An aspartate, set between a serine and a cysteine in an exposed loop, is the most distinctive residue of this site, which also takes in the neighbouring helices. The target is a transcriptional regulator of the TraR/DksA family from Shewanella, possibly one domain of it, and the binder is a 92-residue minibinder.

Target sequence: MSTTHIRHELSELEANLRKEIGALPPFLEAIGEHYASLSLAELIDKLAQTPLADHPLFCQLNKLDAAFCQLDLGLYGLCSDCEAEIETERLSQDPTEQRCASCAEHYQHEHRHELRLTH

Starting binder: MKLIRVIYKLLKKFKNSKAVKELPEILEEYDPYISDRIERQMIKYLQNGDYRHFYRLLRFIMEQYVQENPNSEDKEIVEEILEDLKEEVLSQ

The predicted pose of the binder on its target:
């Protein structure tokens, strides 16, 4: 899969995410009417200062920004934790996936332990 | 370069590690390899205390420099700085 194809796929995801988060009532109150002219970087910086920083769509925007960065470095498709190639199926399901299956399982285990209310 | 200013602010908080002290001067030489997006991500990692991922981005940039300058004596110096920085950053 070429770099140009991947960049187009990520750009389409960006447009979709902007539409989804722009439809949230708290977003309109926090950002105002001119959000469409913001760069991805500017949008993330503004949202980080609002309650939407905890929203799943904000997490997806950060993963997208990181995916663009990995693409610029020639690192797209490598696990951020162990540097092994991320499985093709994982990338087809989520083009912003940053971890191979093994590291993703390890990461979820550690965070599940840390986030358990009974702890 | 905004990244260099962020690193200088961090020098006040760290011990006088040779690697951390020399990093700003080295980054001035590598500026052409650091796009605005890459710089923003590196700054984000530093501000969040995610020094592991900062180190990984820096390593890939420096490896690209060494590949494009294969006869440079700087290759060994870069590798020593990366190893020192890895130990300093990951030991924190």
């Amino acid at each position: 899969m070429s770099t140009t194809h991947i960049r187009h796929e990520l750009s389409e995801l960006e447009a979709n995410l902007r539409k989804e988060i722009g439809a949230l009532p708290p977003f309109l109150e926090a950002i105002g009417e001119h959000y469409a002219s913001l760069s991805l970087a500017e949008l993330i910086d503004k949202l980080a200062q609002t309650p939407l920083a905890d929203h799943p769509l904000f997490c997806q925007l950060n993963k997208l920004d990181a995916a663009f960065c990995q693409l610029d470095l020639g690192l797209y498709g490598l696990c951020s934790d162990c540097e092994a190639e991320i499985e093709t199926e994982r990338l087809s399901q989520d083009p912003t996936e940053q971890r191979c299956a093994s590291c993703a399982e390890h990461y979820q285990h550690e965070h599940r332990h840390e986030l358990r209310l009974t702890h | 370069m905004k990244l260099i200013r962020v690193i200088y602010k961090l020098l006040k908080k760290f011990k006088n590690s040779k690697a951390v002290k020399e990093l700003p001067e080295i980054l001035e030489e590598y500026d052409p390899y650091i796009s605005d997006r890459i710089e923003r991500q590196m700054i984000k990692y530093l501000q969040n205390g995610d020094y592991r991922h900062f180190y990984r981005l820096l390593r890939f940039i420096m490896e690209q420099y060494v590949q494009e300058n294969p006869n440079s004596e700087d290759k060994e110096i870069v590798e020593e700085i990366l190893e020192d920085l890895k130990e300093e950053v990951l030991s924190q």

All structures and effects on binding described here come from a prediction model, not from laboratory measurement. Each mutant carries one or more changes to the binder and is compared with the reference, the best design so far. The first reference is the starting binder, which the model cannot place on the target with confidence.

Q: What does R56N, in the binder's fourth helix, do?

A: The mutant is far more likely to bind, by the model, and becomes the reference. Where there was no reliable pose, N56 now hydrogen-bonds to the backbone of the target's S80 and D81. Arginine might seem a natural partner for this acidic loop, but it is probably too long to fit where a shorter side chain can sit close.

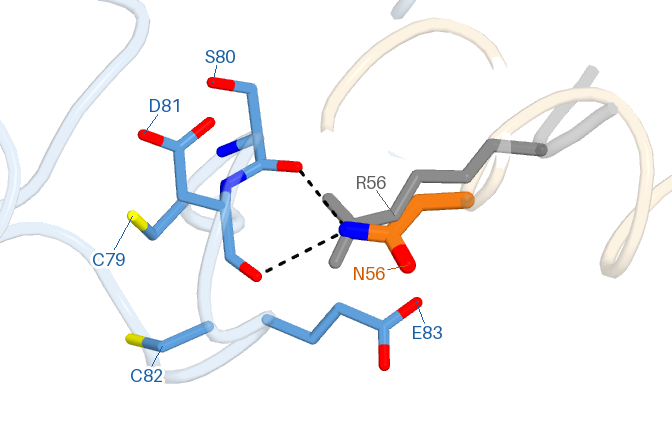
R56N beside target residues C79 to E83, with the old side chain gray, the new one orange and the target's residues blue. Throughout, dashed lines are the polar contacts of just the one model drawn; the text goes by what most predictions agree on, which may be fewer bonds.

Q: How does Y45F, in the third helix, fare?

A: The predicted effect is negative, so Y45 stays. The tyrosine only grazes the target's A66 and Q98, and phenylalanine, which lacks its hydroxyl, makes no lasting contact. So faint a contact does little to explain the loss.

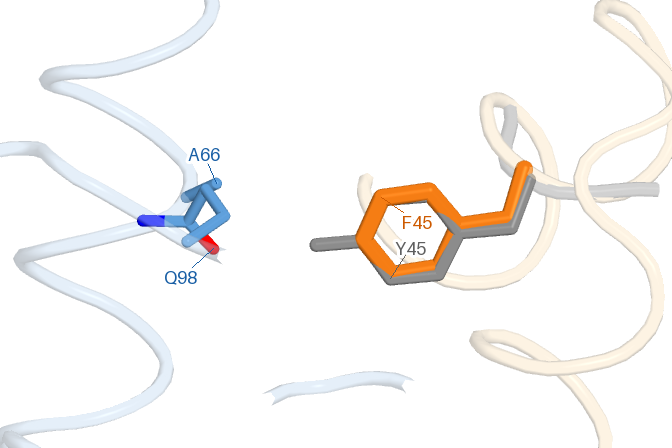
Y45F with the target's A66 and Q98.

Q: What follows from I38T, also in the third helix?

A: It is predicted to be advantageous and is carried forward. Isoleucine rests against the target's C69 and L73, while the smaller, more polar threonine touches only C69. Elsewhere, the binder's N56 gains contact with the target's E83. Less bulk here may let the binder settle closer to the acidic loop.

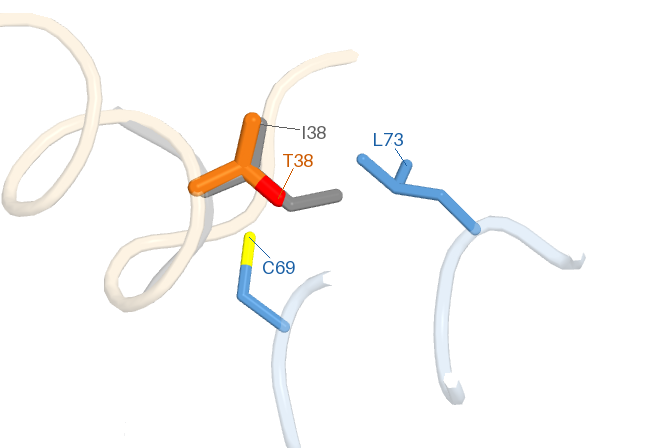
I38T with the target's C69 and L73.

Q: What about R52H, in the fourth helix?

A: By the model, this mutant is much less likely to bind, and R52 is kept. Both side chains lie against the target's D81. The binder's H53 gains a hydrogen bond to the target's S80, but T38 loses its contact with the target's C69. Histidine is shorter than arginine and mostly uncharged, so it probably complements the aspartate less well.

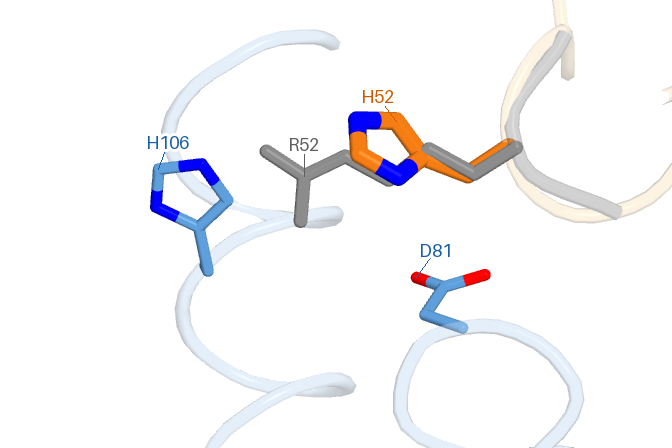
R52H with the target's D81 and H106.

Q: What happens when R40E, R52Q and R59E are made together?

A: The predicted effect is strongly negative, and none is kept. In the reference, R40 touches the target's A41 and forms a salt bridge with its D65, R52 lies against its D81, and R59 pairs with its E83. The mutant has no reliable pose. Removing these positive charges and facing acids with acids is a likely cause, though no single change can be blamed.

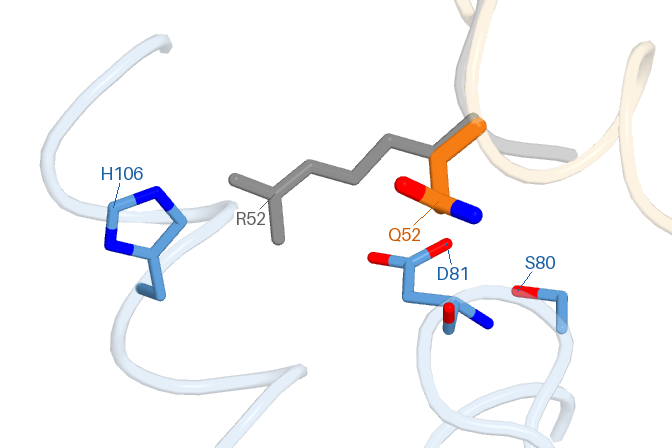
R52Q, laid onto the reference pose, with the target's S80, D81 and H106.

Q: How does the model respond to F60H, in the fourth helix?

A: The change is predicted to be tolerated, with no clear gain, so F60 remains. Phenylalanine covers the target's L73 and L75, and histidine keeps only L75. This small hydrophobic patch appears to accept a smaller, more polar ring.

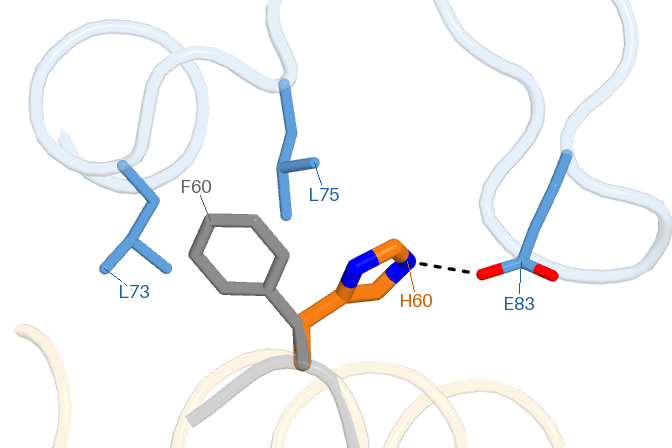
F60H with the target's L73, L75 and E83.

Q: What comes of combining Q41R, H53N and R59H?

A: The set is predicted to be severely damaging and is dropped. In the reference, Q41 hydrogen-bonds to the target's D65 and nestles against its A66 and C69, H53 touches its S80, and R59 pairs with its E83. The model can no longer place the binder confidently. Crowding by arginine at 41 and loss of charge at 59 are both plausible reasons, but the changes are not separated.

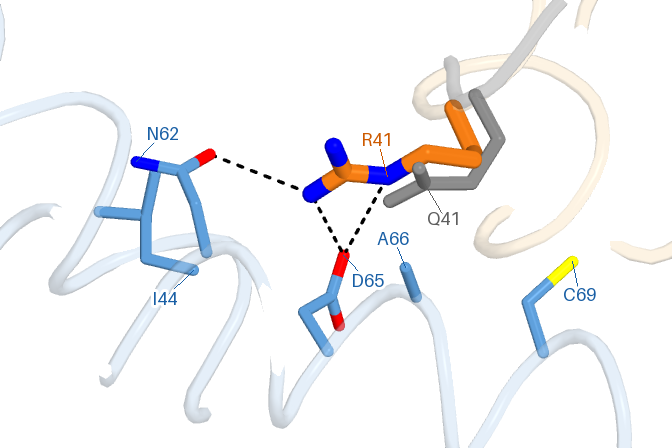
Q41R with the target's I44, N62, D65, A66 and C69.

Q: What does I81L do in the binder's fifth helix?

A: The predicted effect is neutral, and the reference stands. Neither side chain stays in contact with the target, and exchanging similar hydrophobic residues away from the interface would be expected to matter little.

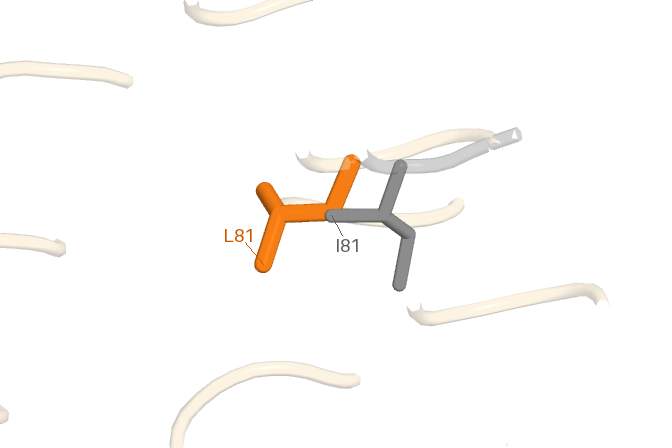
I81L, with no target residue near enough to be drawn.

Q: How do N48W, D50L and R52K fare as a group?

A: The mutant is far less likely to bind, by the model, and is set aside. Before the changes, N48 has no lasting target contact and R52 lies against the target's D81. D50, in the loop between the binder's third and fourth helices, forms a salt bridge with the target's R99 while sitting near the like charge of D81. Afterwards no pose is dependable. Leucine cannot keep that bridge and tryptophan adds considerable bulk, either of which could contribute.

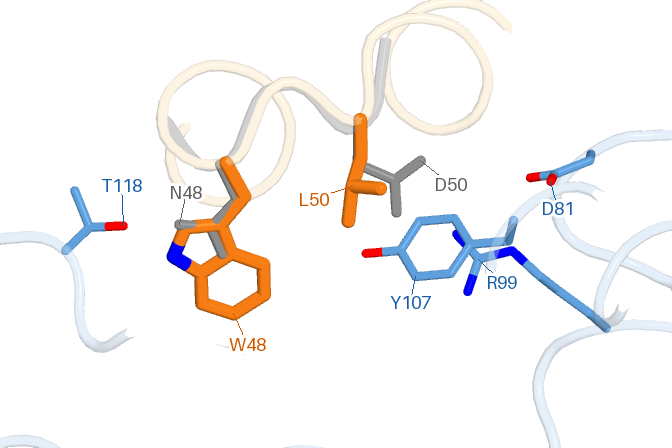
N48W and D50L, laid onto the reference pose, with the target's D81, R99, Y107 and T118.

Q: And K44E with D50P and L57I?

A: Their predicted effect is heavily negative, so the reference is unchanged. There, K44 hydrogen-bonds to the target's N62, D50 pairs with its R99, and L57 brushes its Q70, L73 and L75. The mutant finds no trustworthy pose. Glutamate reverses the charge at 44, and proline removes the acid at 50 while constraining the loop, but each change's share is unknown.

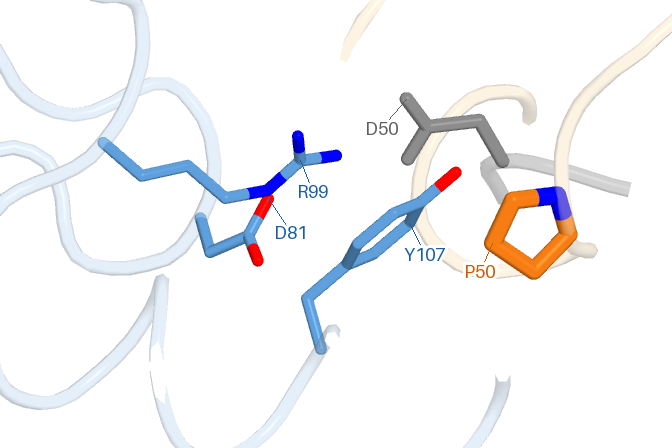
D50P, laid onto the reference pose, with the target's D81, R99 and Y107.

Q: What is the result of Y8R, in the first helix, with S91N, near the binder's C-terminus?

A: The pair is predicted to be advantageous, and both enter the reference. Neither position has a lasting target contact before or after, so the contacts do not explain the gain, and it cannot be assigned to either change.

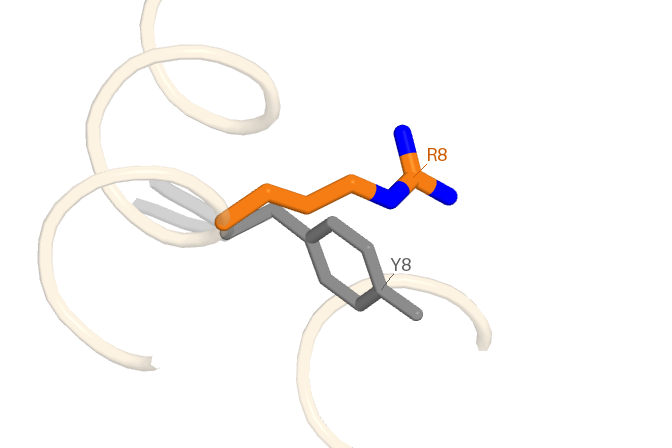
Y8R, with no target residue near enough to be drawn.

Q: What do D50E, R52K and H53A do together?

A: The model finds this mutant more likely to bind, and all three are carried forward. E50 keeps the salt bridge to the target's R99, adds contact with its Y107 and no longer sits close to its D81. K52 and A53 still lie against the target's D81 and S80, respectively, while the binder's Q41 loses its hydrogen bond to the target's D65. Glutamate's extra length may preserve the attraction while easing the repulsion, though its effect is not isolated. R52K also appeared with N48W and D50L, a reminder that a group's outcome need not describe each member.

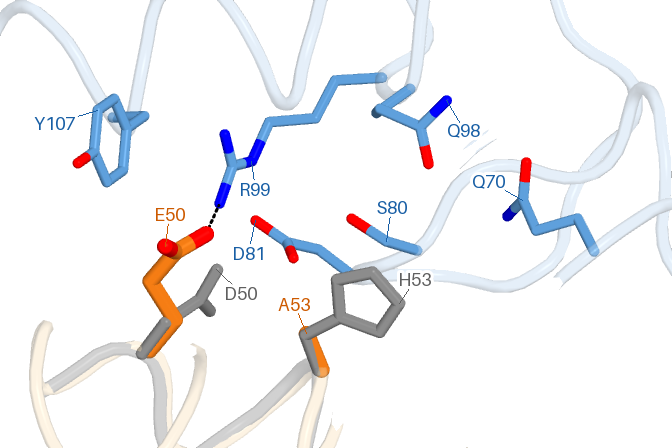
D50E and H53A with the target's Q70, S80, D81, Q98, R99 and Y107.

Q: How does the pair R40Y and F60Y fare?

A: It is predicted to be damaging and is not kept. Y40 trades arginine's contact with the target's A41 and salt bridge to D65 for contact with I44 and a hydrogen bond to N62. The binder's K44 loses its own bridge to the target's D65. Y60 still covers the target's L73 and L75 and adds a hydrogen bond to the L73 backbone. The new hydrogen bonds may not make up for the lost charge pairing.

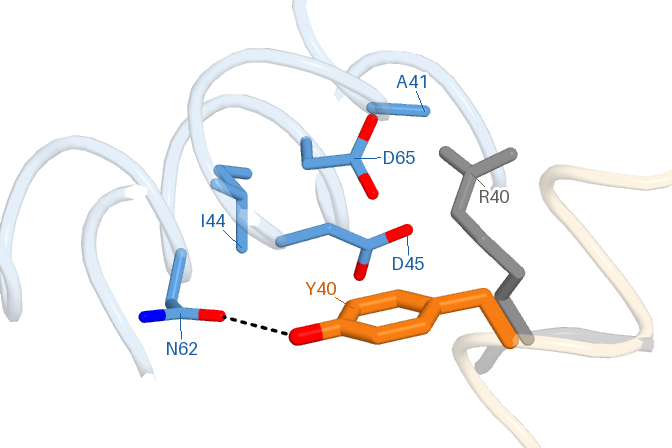
R40Y with the target's A41, I44, D45, N62 and D65.

Q: What does K52E do alone?

A: Binding becomes less likely, by the model, so K52 stays. Lysine lies against the target's D81, whereas glutamate only skims its S80 and D81. Repulsion between the acids is the likely reason. Together with the histidine result, this suggests that position 52 suits a long, positive side chain.

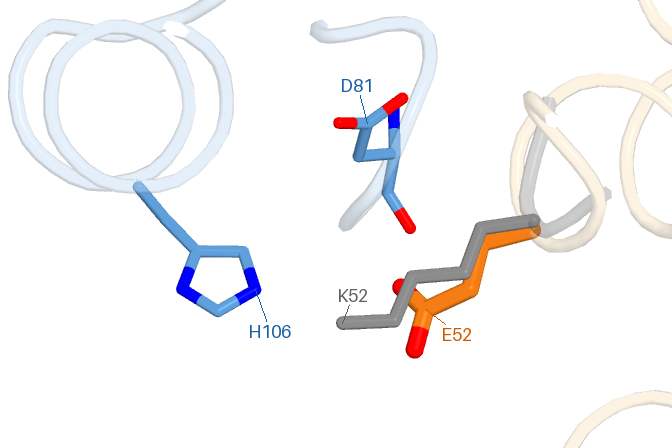
K52E with the target's D81 and H106.

Q: What happens with Q41V and Y45L, both in the third helix?

A: They are predicted to be tolerated, and the reference holds. V41 keeps glutamine's contacts with the target's A66 and C69 and also touches D65. L45 gives up tyrosine's faint contact with the target's S80 and Q98. The binder's T38 regains contact with the target's C69, while K44 loses its bonds to the target's N62 and D65. Gains and losses may cancel, and in this combination tyrosine at 45 is dispensable.

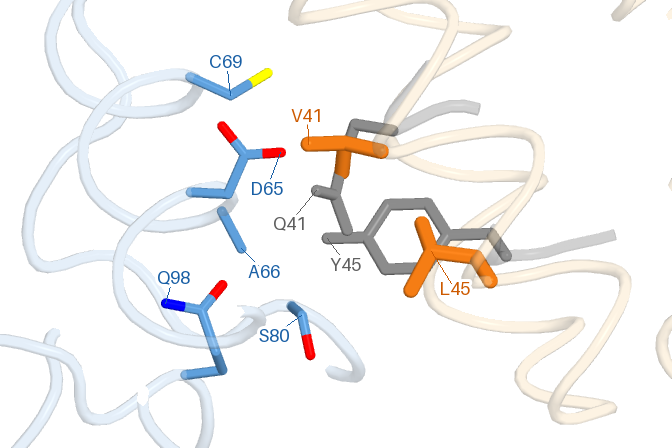
Q41V and Y45L with the target's D65, A66, C69, S80 and Q98.

Q: What about L57D with R59K, in the fourth helix?

A: The predicted effect is negative, and both are discarded. L57 only brushes the target's L73 and L75, whereas D57 presses against L73, which the binder's T38 now touches too. K59 preserves the salt bridge to the target's E83. A charge beside leucine, or the loss of a hydrophobic residue supporting the binder's fold, could be the cost, although R59K cannot be ruled out.

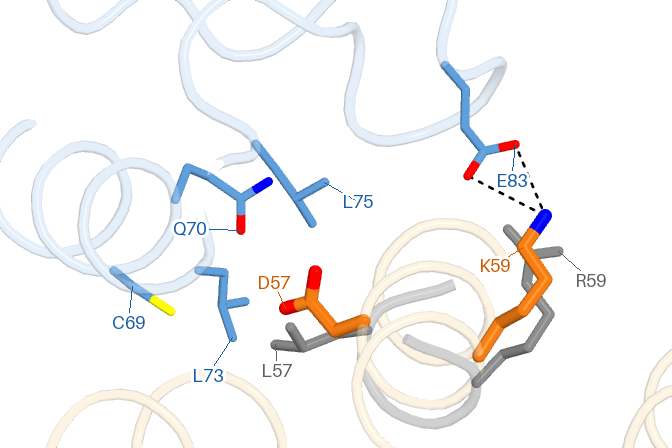
L57D and R59K with the target's C69, Q70, L73, L75 and E83.

Q: How does N56L compare with the reference?

A: It is about as likely to bind, by the model, and N56 is retained. Leucine gives up the hydrogen bonds to the backbone of the target's S80 and D81 and instead lies along D81, C82 and E83. Since asparagine and leucine are similar in size, fit may matter more here than hydrogen bonding.

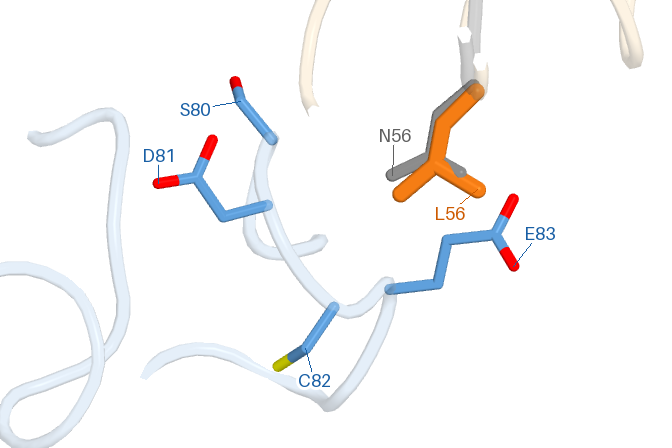
N56L with the target's S80, D81, C82 and E83.

Q: What follows from R40Q with L57A?

A: The pair is predicted to be highly damaging and is not adopted. Q40 loses the salt bridge to the target's D65 and only grazes its A41 and D45. A57 loses leucine's light touch on the target's L73 and L75, while the binder's T38 gains contact with L73. The missing charge at 40 is a plausible cause, but so is the missing bulk at 57.

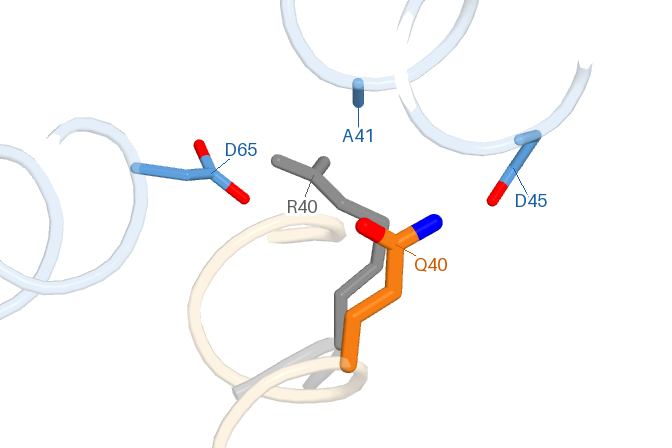
R40Q with the target's A41, D45 and D65.

The best design overall carries Y8R, I38T, D50E, R52K, H53A, R56N and S91N. By the model, it is far more likely to bind than the starting binder, and its interface is predicted with confidence.

Final binder: MKLIRVIRKLLKKFKNSKAVKELPEILEEYDPYISDRTERQMIKYLQNGEYKAFYNLLRFIMEQYVQENPNSEDKEIVEEILEDLKEEVLNQ

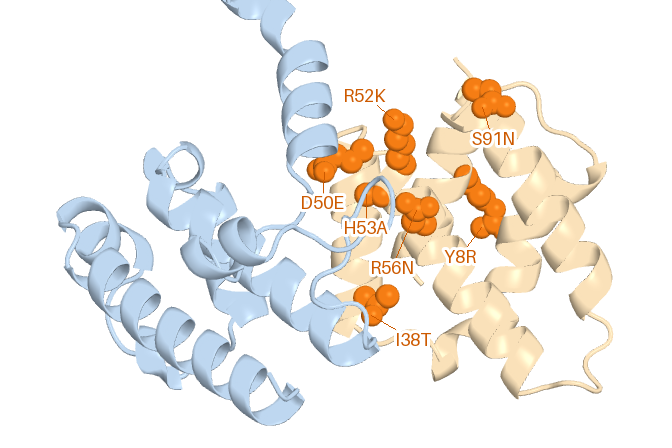
The final complex, with the target pale blue, the binder pale orange and the side chains that differ from the start as orange spheres.

The predictions favor positive side chains facing this target's acids. On the binder's third helix, R37, R40 and K44 form salt bridges with the target's D65. R37 also pairs with the target's D72 and lies against its F68 and C69, though it is never varied, and K44 hydrogen-bonds to its N62. On the fourth helix, lysine or arginine at 52 meets the target's D81, and R59 pairs with its E83. Binder position 50 is the exception, where the favored design has a glutamate reaching the target's R99 and Y107.

Between these charges, the model favors modest side chains: asparagine or leucine at binder position 56 against the target's acidic loop, alanine at 53 against its S80, glutamine at 41 against its A66 and C69 (or valine, alongside Y45L), and threonine over isoleucine at 38. Phenylalanine or histidine at 60 suits the target's leucine patch around L75.

The predictions argue against arginine at binder position 56, histidine or glutamate at 52, and phenylalanine at 45. With less certainty, because these changes come only in groups, they also disfavor removing the positive charge at 40, 44 or 59, the acid at 50 or the leucine at 57.